The target is an Hpt domain-containing protein from Nitrosomonadales.

Target sequence: MIDANTEGLRENGRQTSATAPVDVNVLKKLVGDDEAMIRELLHEFRLSSSGIAAELRAACAAGQATAAGALAHKLKSPARSVGALALGELCEKMEKAGKAGDTATLTMLLAGFELELAGVERFLEGRLS

Starting minibinder sequence: DEDEIEELVELVRLFENRFHMSRKEFKEFLERAFRKIRKQFALSAETERRLRYAFEQVLREFERAREEERRRQ

Folding the sequences together gives this model.
Amino acid sequence: MIDANTEGLRENGRQTSATAPVDVNVLKKLVGDDEAMIRELLHEFRLSSSGIAAELRAACAAGQATAAGALAHKLKSPARSVGALALGELCEKMEKAGKAGDTATLTMLLAGFELELAGVERFLEGRLS
Amino acid sequence: DEDEIEELVELVRLFENRFHMSRKEFKEFLERAFRKIRKQFALSAETERRLRYAFEQVLREFERAREEERRRQ
């Protein structure tokens, strides 16, 4: 069955898609419609995720599977809390691979992590501007 | 629900490194976040104590990090 969403890719420029990289309603569920607090939490997530991602890249490049897993773990719950659920799932997979010492899987997952994080960063930049 | 709250606590734990916020401002933010969560959920007494303890630990970690930085000047 062909899905209308596949043929509607050009309409995603208005950001009405249910597949947005960050679902802000997750935070609204936790702290209510307090826009100031939501923006503060998203701002802090943006800063922290950028720093953790840099360390994660370096750990993967150095073959430090345990360190990479720990960094992915550190980011997993924050990502889920702000509604970056796909990013959180990638963090969980990287955490597991890191615990297993599986540097090959970490390297493969890092590519998807970078793509997902870039989408999250773009969303947050627009949401916070 | 309790998992979602725990996930938010982990986000707030990352705040400790950012880093222009004073200790007082950070404490007030944590207290405000705690009150919002209590308002949004009907927490059991046990869950509320656990959440309060987690936020207090986050604040202690923040204060410890700032004291270490001050000693180094």
């Amino acid at each position: 069955m062909i899905d209308a969403n596949t043929e509607g890719l050009r309409e995603n420029g208005r950001q009405t898609s249910a597949t947005a990289p960050v679902d802000v309603n997750v935070l609204k569920k936790l702290v209510g419609d307090d826009e100031a607090m939501i923006r503060e939490l998203l701002h802090e997530f943006r800063l922290s995720s950028s720093g953790i991602a840099a360390e994660l890249r370096a750990a993967c490049a150095a073959g430090q599977a345990t360190a990479a897993g720990a960094l992915a773990h550190k980011l997993k719950s924050p990502a889920r809390s702000v509604g970056a659920l796909a990013l959180g799932e990638l963090c969980e997979k990287m955490e597991k691979a890191g615990k297993a010492g599986d540097t090959a899987t970490l390297t493969m997952l890092l590519a998807g992590f970078e793509l997902e994080l870039a989408g999250v960063e773009r969303f947050l930049e627009g949401r916070l501007s | 629900d309790e998992d979602e709250i725990e996930e938010l606590v982990e986000l707030v734990r990352l705040f400790e490194n950012r880093f222009h916020m004073s200790r007082k401002e950070f404490k007030e933010f944590l207290e405000r976040a705690f009150r919002k969560i209590r308002k949004q959920f009907a927490l059991s007494a046990e869950t509320e104590r656990r959440l309060r303890y987690a936020f207090e630990q986050v604040l202690r970690e923040f204060e410890r990090a700032r004291e270490e930085e001050r000693r180094r000047q």

None of these binders has been made or tested; all structures and binding effects are computed predictions.

How does the starting design respond to E4W/F15R/F41G?

Prediction: The calculation strongly disfavors this variant. In binder helix 1, Glu4 originally forms a salt bridge with target Lys29, and Phe15 lies against target Glu40, Leu41 and Glu44. Binder loop residue Phe41 meets target Leu30. The variant cannot be placed reliably, perhaps because it gives up both charge pairing and aromatic packing.

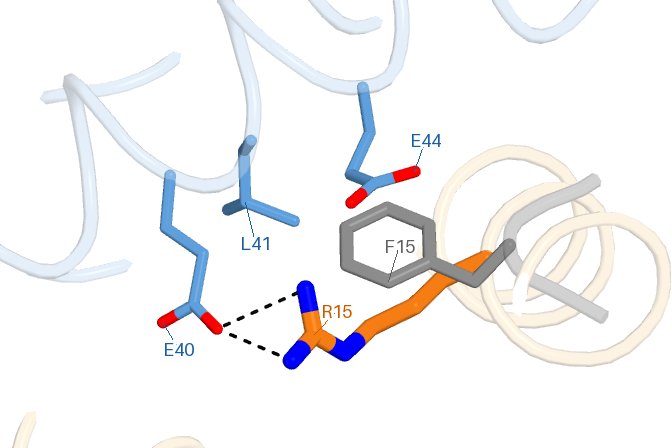
F15R beside target Glu40, Leu41 and Glu44, with the old side chain gray, the new one orange and target residues blue. Here and below, any dashes link polar atoms that lie close in one sampled model; some don't hold up in repeat predictions, and the text doesn't count them.

What does L11I/R32Y/F41V do to the starting design?

Prediction: It is expected to be very harmful. Binder Leu11, in helix 1, sits among the nonpolar target residues Leu41, Phe45, Pro78 and Val82, while Arg32, in binder helix 2, pairs with target Asp34. Isoleucine branches closer to the backbone and tyrosine lacks the charge, but no dependable complex emerges and no single mutation can be blamed.

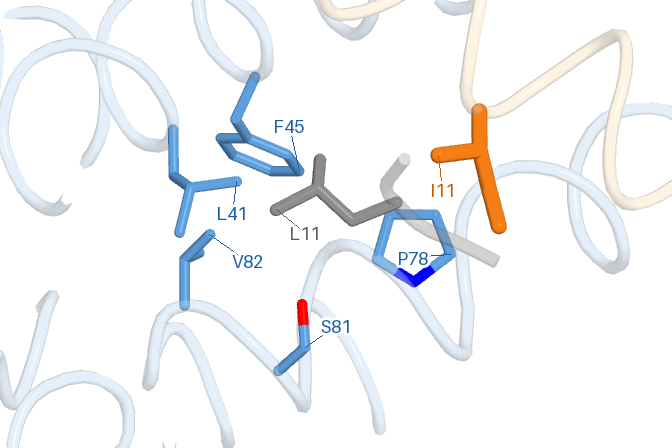
L11I, overlaid on the earlier pose, among target Leu41, Phe45, Pro78 and Val82.

What about K36R alone, in helix 2?

Prediction: This is heavily disfavored relative to the start. Binder Lys36 lies along target Val31 and Met37 and forms a salt bridge with target Asp34. Arginine keeps the positive charge, yet the binder's placement becomes uncertain. The contacts do not explain why.

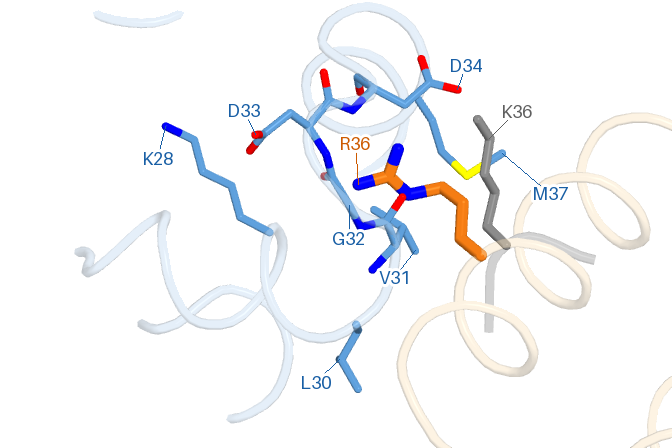
K36R, overlaid on the earlier pose, near target Val31, Asp34 and Met37.

How does V12R/L14I/F29Y compare with the start?

Prediction: The calculation finds it very harmful and settles on no clear binding mode. In binder helix 1, Val12 only grazes target Leu41, whereas Leu14 nestles among target Ser48, Ile52, Lys74 and Pro78. Phe29, in binder helix 2, covers target Met37, Glu40 and Leu41. Added polarity or altered branching could disturb this packing.

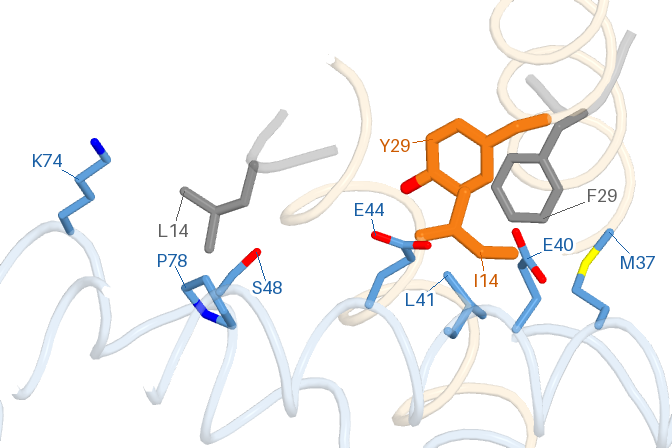
L14I/F29Y, overlaid on the earlier pose, with target Met37, Glu40, Leu41, Ser48, Lys74 and Pro78.

What follows from E4H/L11W/L14W, all in helix 1?

Prediction: The variant is strongly disfavored. Histidine replaces the acid that pairs with target Lys29, and tryptophans replace both binder leucines flanking target Pro78. Such large rings plausibly crowd the interface, though the modelled complex is too uncertain to show it.

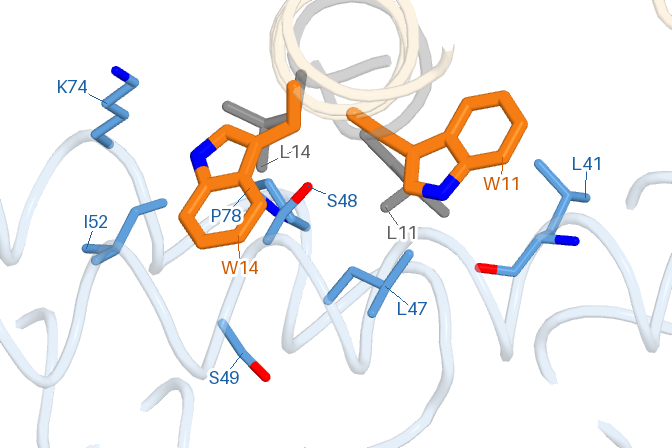
L11W/L14W, overlaid on the earlier pose, near target Leu41, Ser48, Ile52, Lys74 and Pro78.

How does E7D/L11F/I37T fare?

Prediction: It is computed to be very harmful, so the start remains the running best. Glu7, in binder helix 1, rests against target Ser77, Arg80 and Ser81, and Ile37, in binder helix 2, just brushes target Leu30. Aspartate may reach less well, or phenylalanine may overfill the space of binder Leu11; without a trustworthy pose, these remain guesses.

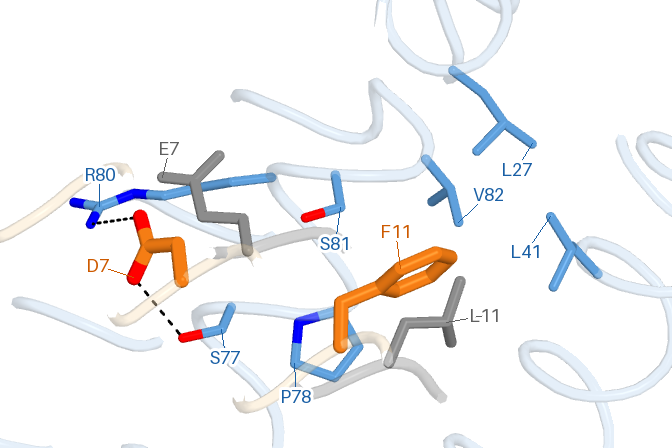
E7D/L11F near target Leu41, Ser77, Pro78, Arg80, Ser81 and Val82.

What is the effect of A33L/I37V/L59F?

Prediction: The calculation strongly favors it, and it becomes the running best. In binder helix 2, Ala33 touches only target Met37, while leucine also reaches target Leu41. Binder Val37 still skims target Leu30, and position 59, in binder helix 3, has no steady target contact before or after. Binder Lys36 loses its contact with target Met37. Fuller coverage of a hydrophobic patch by Leu33 is a plausible explanation, but the mutations arrive together, and the others might help by adjusting the binder's own fold.

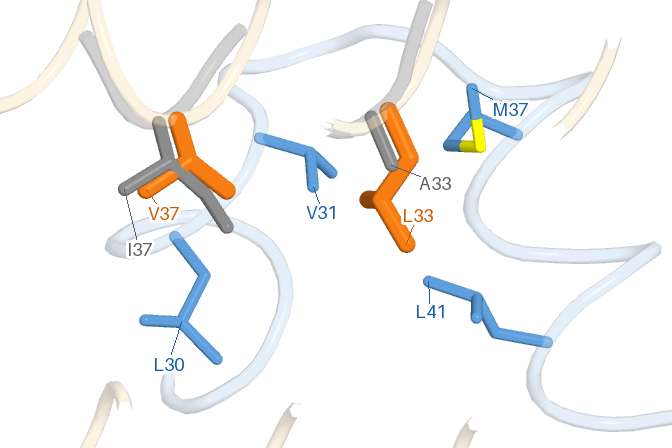
A33L/I37V with target Leu30, Val31, Met37 and Leu41.

With those mutations carried forward, what does L14F do?

Prediction: It is predicted to be very harmful. The ring keeps leucine's contacts with target Ser48, Ile52, Lys74 and Pro78 and adds target Ser49 and Leu75, while binder Glu7 gains a hydrogen bond to target Ser77. Touching more residues need not mean fitting better: the rigid ring may be too bulky here.

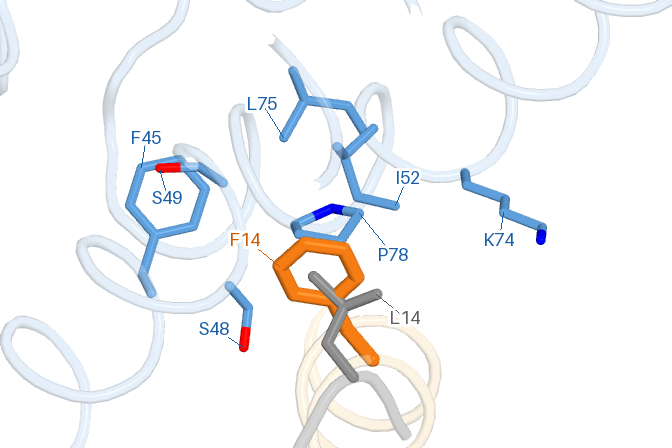
L14F among target Ser48, Ser49, Ile52, Lys74, Leu75 and Pro78.

How does F15L affect the running best?

Prediction: It is disfavored by the calculation. Binder Phe15 lies across target Leu41 and Glu44, but leucine retains only Glu44. Binder Phe41 also loses touch with target Lys29. The smaller side chain probably leaves some nonpolar target surface uncovered.

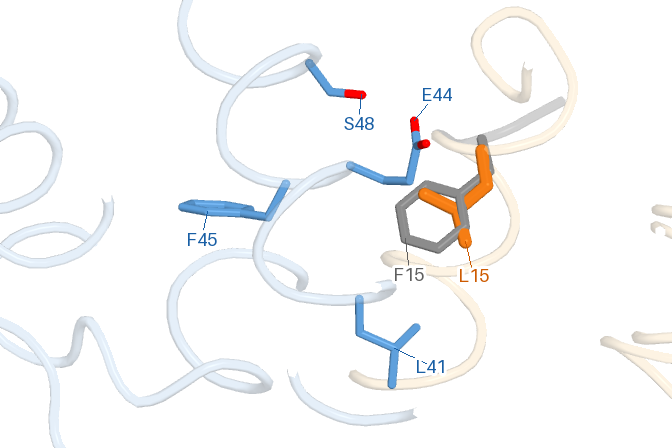
F15L beside target Leu41, Glu44, Phe45 and Ser48.

And what does F15I do?

Prediction: Isoleucine is expected to be harmful. Like leucine, it keeps target Glu44 and loses target Leu41, and this time binder Leu11 slips away from target Ser81. The shared loss suggests that this position benefits from the reach of phenylalanine's ring.

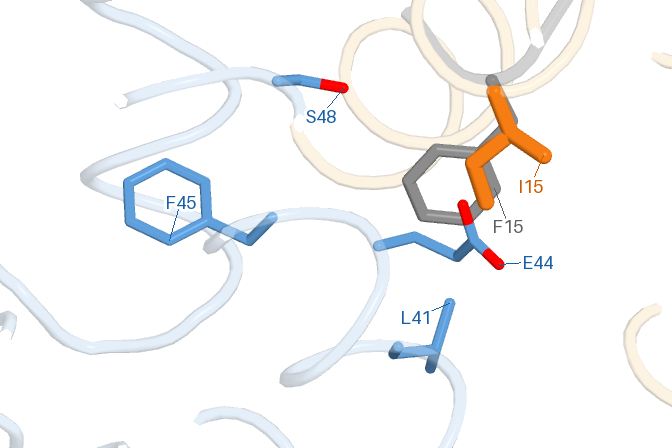
F15I beside target Leu41, Glu44, Phe45 and Ser48.

What happens with L14Y?

Prediction: The calculation heavily disfavors it and yields no reliable arrangement of the pair. Tyrosine brings a ring and a hydroxyl to the spot leucine occupies by target Ile52 and Pro78. Limited room is a reasonable inference, and burying an unpaired hydroxyl could add to the cost.

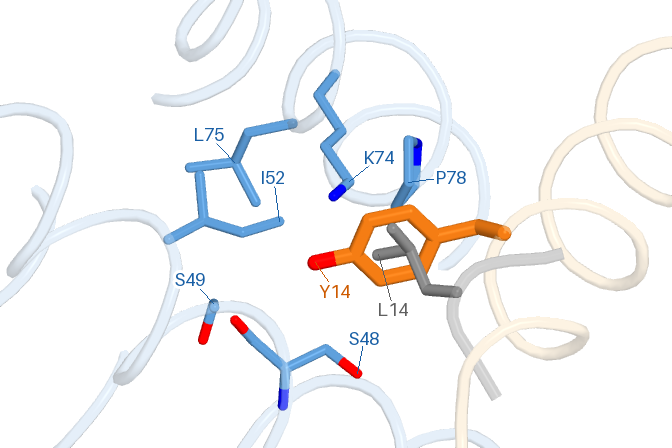
L14Y among target Ser48, Ile52, Lys74 and Pro78.

How does L11Q compare with the running best?

Prediction: It is modelled as very harmful. Glutamine donates a hydrogen bond to the backbone of target Leu41 and still touches target Pro78 and Val82, but gives up leucine's contacts with target Phe45 and Ser81. Binder Arg32 loses its salt bridge, now with target Glu40, and binder Phe41 leaves target Lys29. The hydrogen bond apparently cannot repay the cost of moving an amide out of water into greasy surroundings.

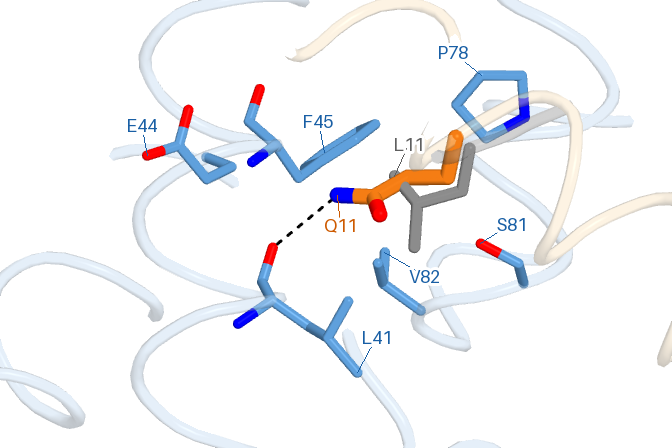
L11Q among target Leu41, Phe45, Pro78, Ser81 and Val82.

What does F41V do on its own?

Prediction: It is predicted to be helpful and is carried into the running best. In the binder loop, Phe41 touches target Lys29 and Leu30, while valine keeps only Leu30. A compact hydrophobic group may be enough here, although the contacts do not explain the gain. The same mutation appears in the disfavored L11I/R32Y/F41V, so a combination's result need not apply to each member.

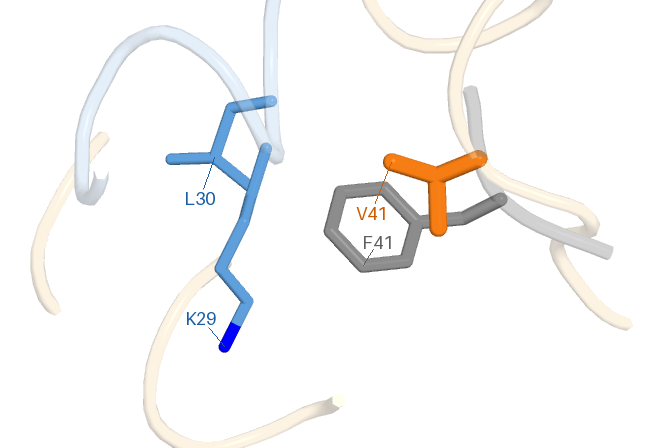
F41V next to target Lys29 and Leu30.

With binder Val41 in place, what is the effect of L14F?

Prediction: It is again strongly disfavored. The ring adds target Ser49 and Leu75 as before, and binder Phe15, Arg18 and Phe19 pick up target Phe45, Ser48 and Glu44, respectively. However, binder Glu4 loses its salt bridge to target Lys29, and binder Glu10 and Arg18 part from target Pro78 and Leu47. Accommodating the ring seems to shift helix 1.

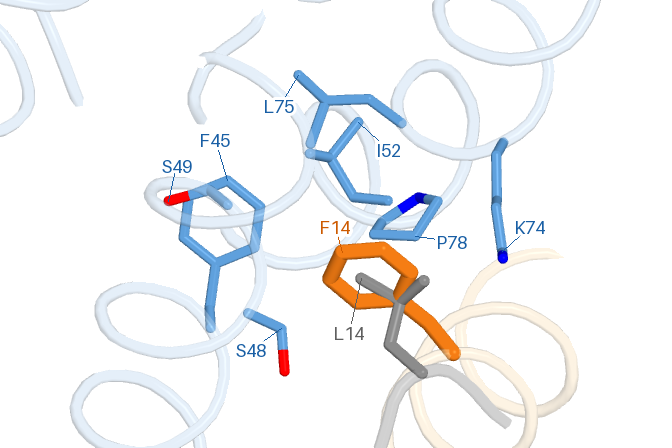
L14F with target Phe45, Ser48, Ser49, Ile52, Lys74, Leu75 and Pro78.

Where does L14M/N17H/K36R leave the design?

Prediction: The set is computed to be harmless but brings no clear gain, so the running best is unchanged. Binder Met14 keeps target Ser48, Ile52 and Pro78 and trades target Lys74 for Phe45; its flexible chain may adapt where a ring cannot. Position 17, in binder helix 1, makes no lasting target contact either way. Binder Arg36 preserves lysine's contact with target Val31 and salt bridge to target Asp34, so the earlier penalty for K36R seems to depend on the surrounding sequence.

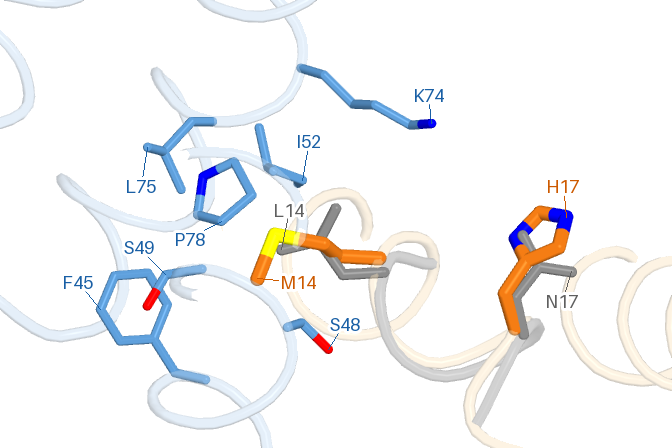
L14M/N17H with target Phe45, Ser48, Ile52, Lys74 and Pro78.

What comes of E7Y/L14F/F15S?

Prediction: The calculation disfavors it. Binder Tyr7 keeps glutamate's target neighbors Ser77, Arg80 and Ser81. Binder Phe14 makes a backbone hydrogen bond to target Ser48 and touches target Lys74, but leaves Ile52 and Pro78. Binder Ser15 swaps ring packing for a hydrogen bond to target Glu44. Binder Glu4 exchanges its salt bridge for contact with target Leu30, binder Leu8 gains target Leu41, and binder Leu11 loses target Ser81 and Val82. The lost packing probably outweighs the additions.

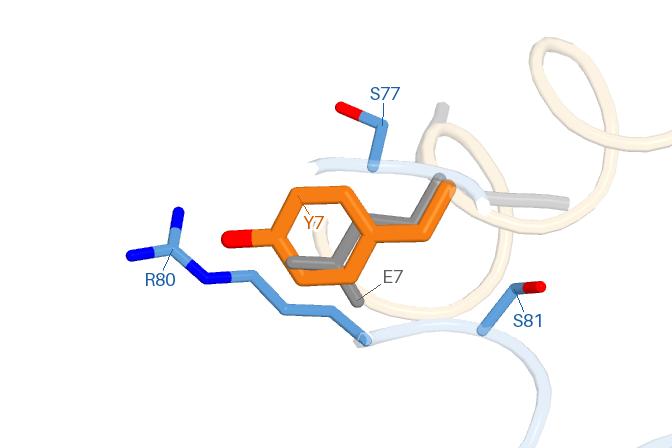
E7Y against target Ser77, Arg80 and Ser81.

How does the running best respond to F29Y alone?

Prediction: The mutation is expected to be very harmful, leaving no well-defined complex. Binder Phe29 covers target Met37, Glu40 and Leu41, and tyrosine differs only by a hydroxyl. That group may lack room or a hydrogen-bonding partner, which could also contribute to the result for V12R/L14I/F29Y.

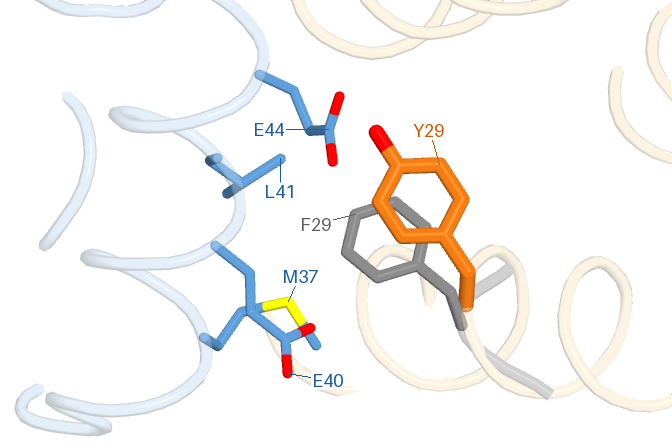
F29Y, overlaid on the earlier pose, near target Met37, Glu40, Leu41 and Glu44.

What does E4R/E7L/L33F bring?

Prediction: It is heavily disfavored, and its position on the target is unresolved. Arginine puts a positive charge where glutamate pairs with target Lys29, leucine replaces an acid facing the polar target residues Ser77, Arg80 and Ser81, and phenylalanine adds bulk by target Met37 and Leu41. Any of these could be responsible.

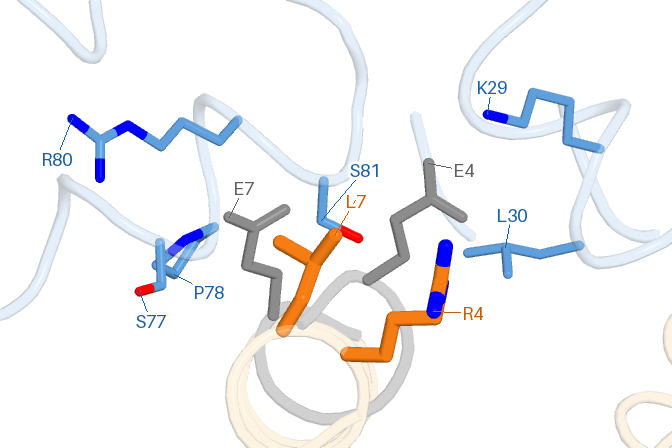
E4R/E7L, overlaid on the earlier pose, near target Lys29, Ser77, Arg80 and Ser81.

The overall best design carries A33L/I37V/F41V/L59F. The calculation strongly favors it over the start and models its interface with confidence.

Final sequence: DEDEIEELVELVRLFENRFHMSRKEFKEFLERLFRKVRKQVALSAETERRLRYAFEQVFREFERAREEERRRQ

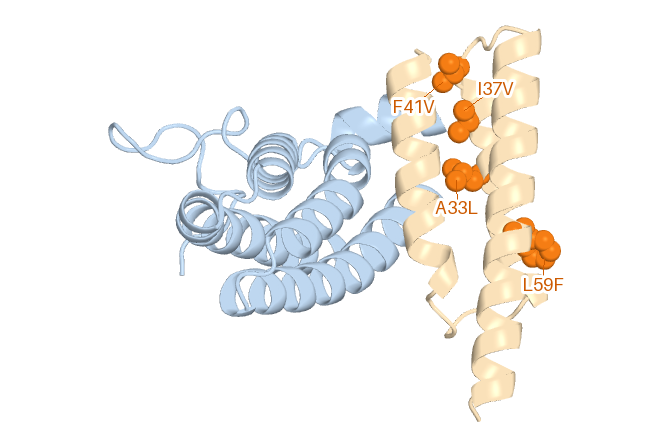
The final complex, with the target pale blue, the binder pale orange and side chains that differ from the start as orange spheres.

Against this target, the predictions favor closely sized hydrophobic side chains on binder helices 1 and 2. In helix 1, they favor Leu11 against target Phe45, Pro78 and Val82; Leu14, or possibly methionine, by target Ile52 and Pro78; and Phe15 across target Leu41 and Glu44. In helix 2, they favor Phe29 and Leu33 over target Met37 and Leu41, although support for Leu33 comes only in combination with I37V/L59F. At binder loop position 41, valine is preferred to phenylalanine against target Leu30.

Around this core, the favored design pairs binder Glu4, Arg32 and Lys36 with target Lys29, Glu40 and Asp34, respectively, though no variant isolates the value of those charges. The predictions argue against aromatic rings at binder position 14, glutamine at 11, smaller side chains at 15 and tyrosine at 29, even when the change offers extra contacts or a new hydrogen bond.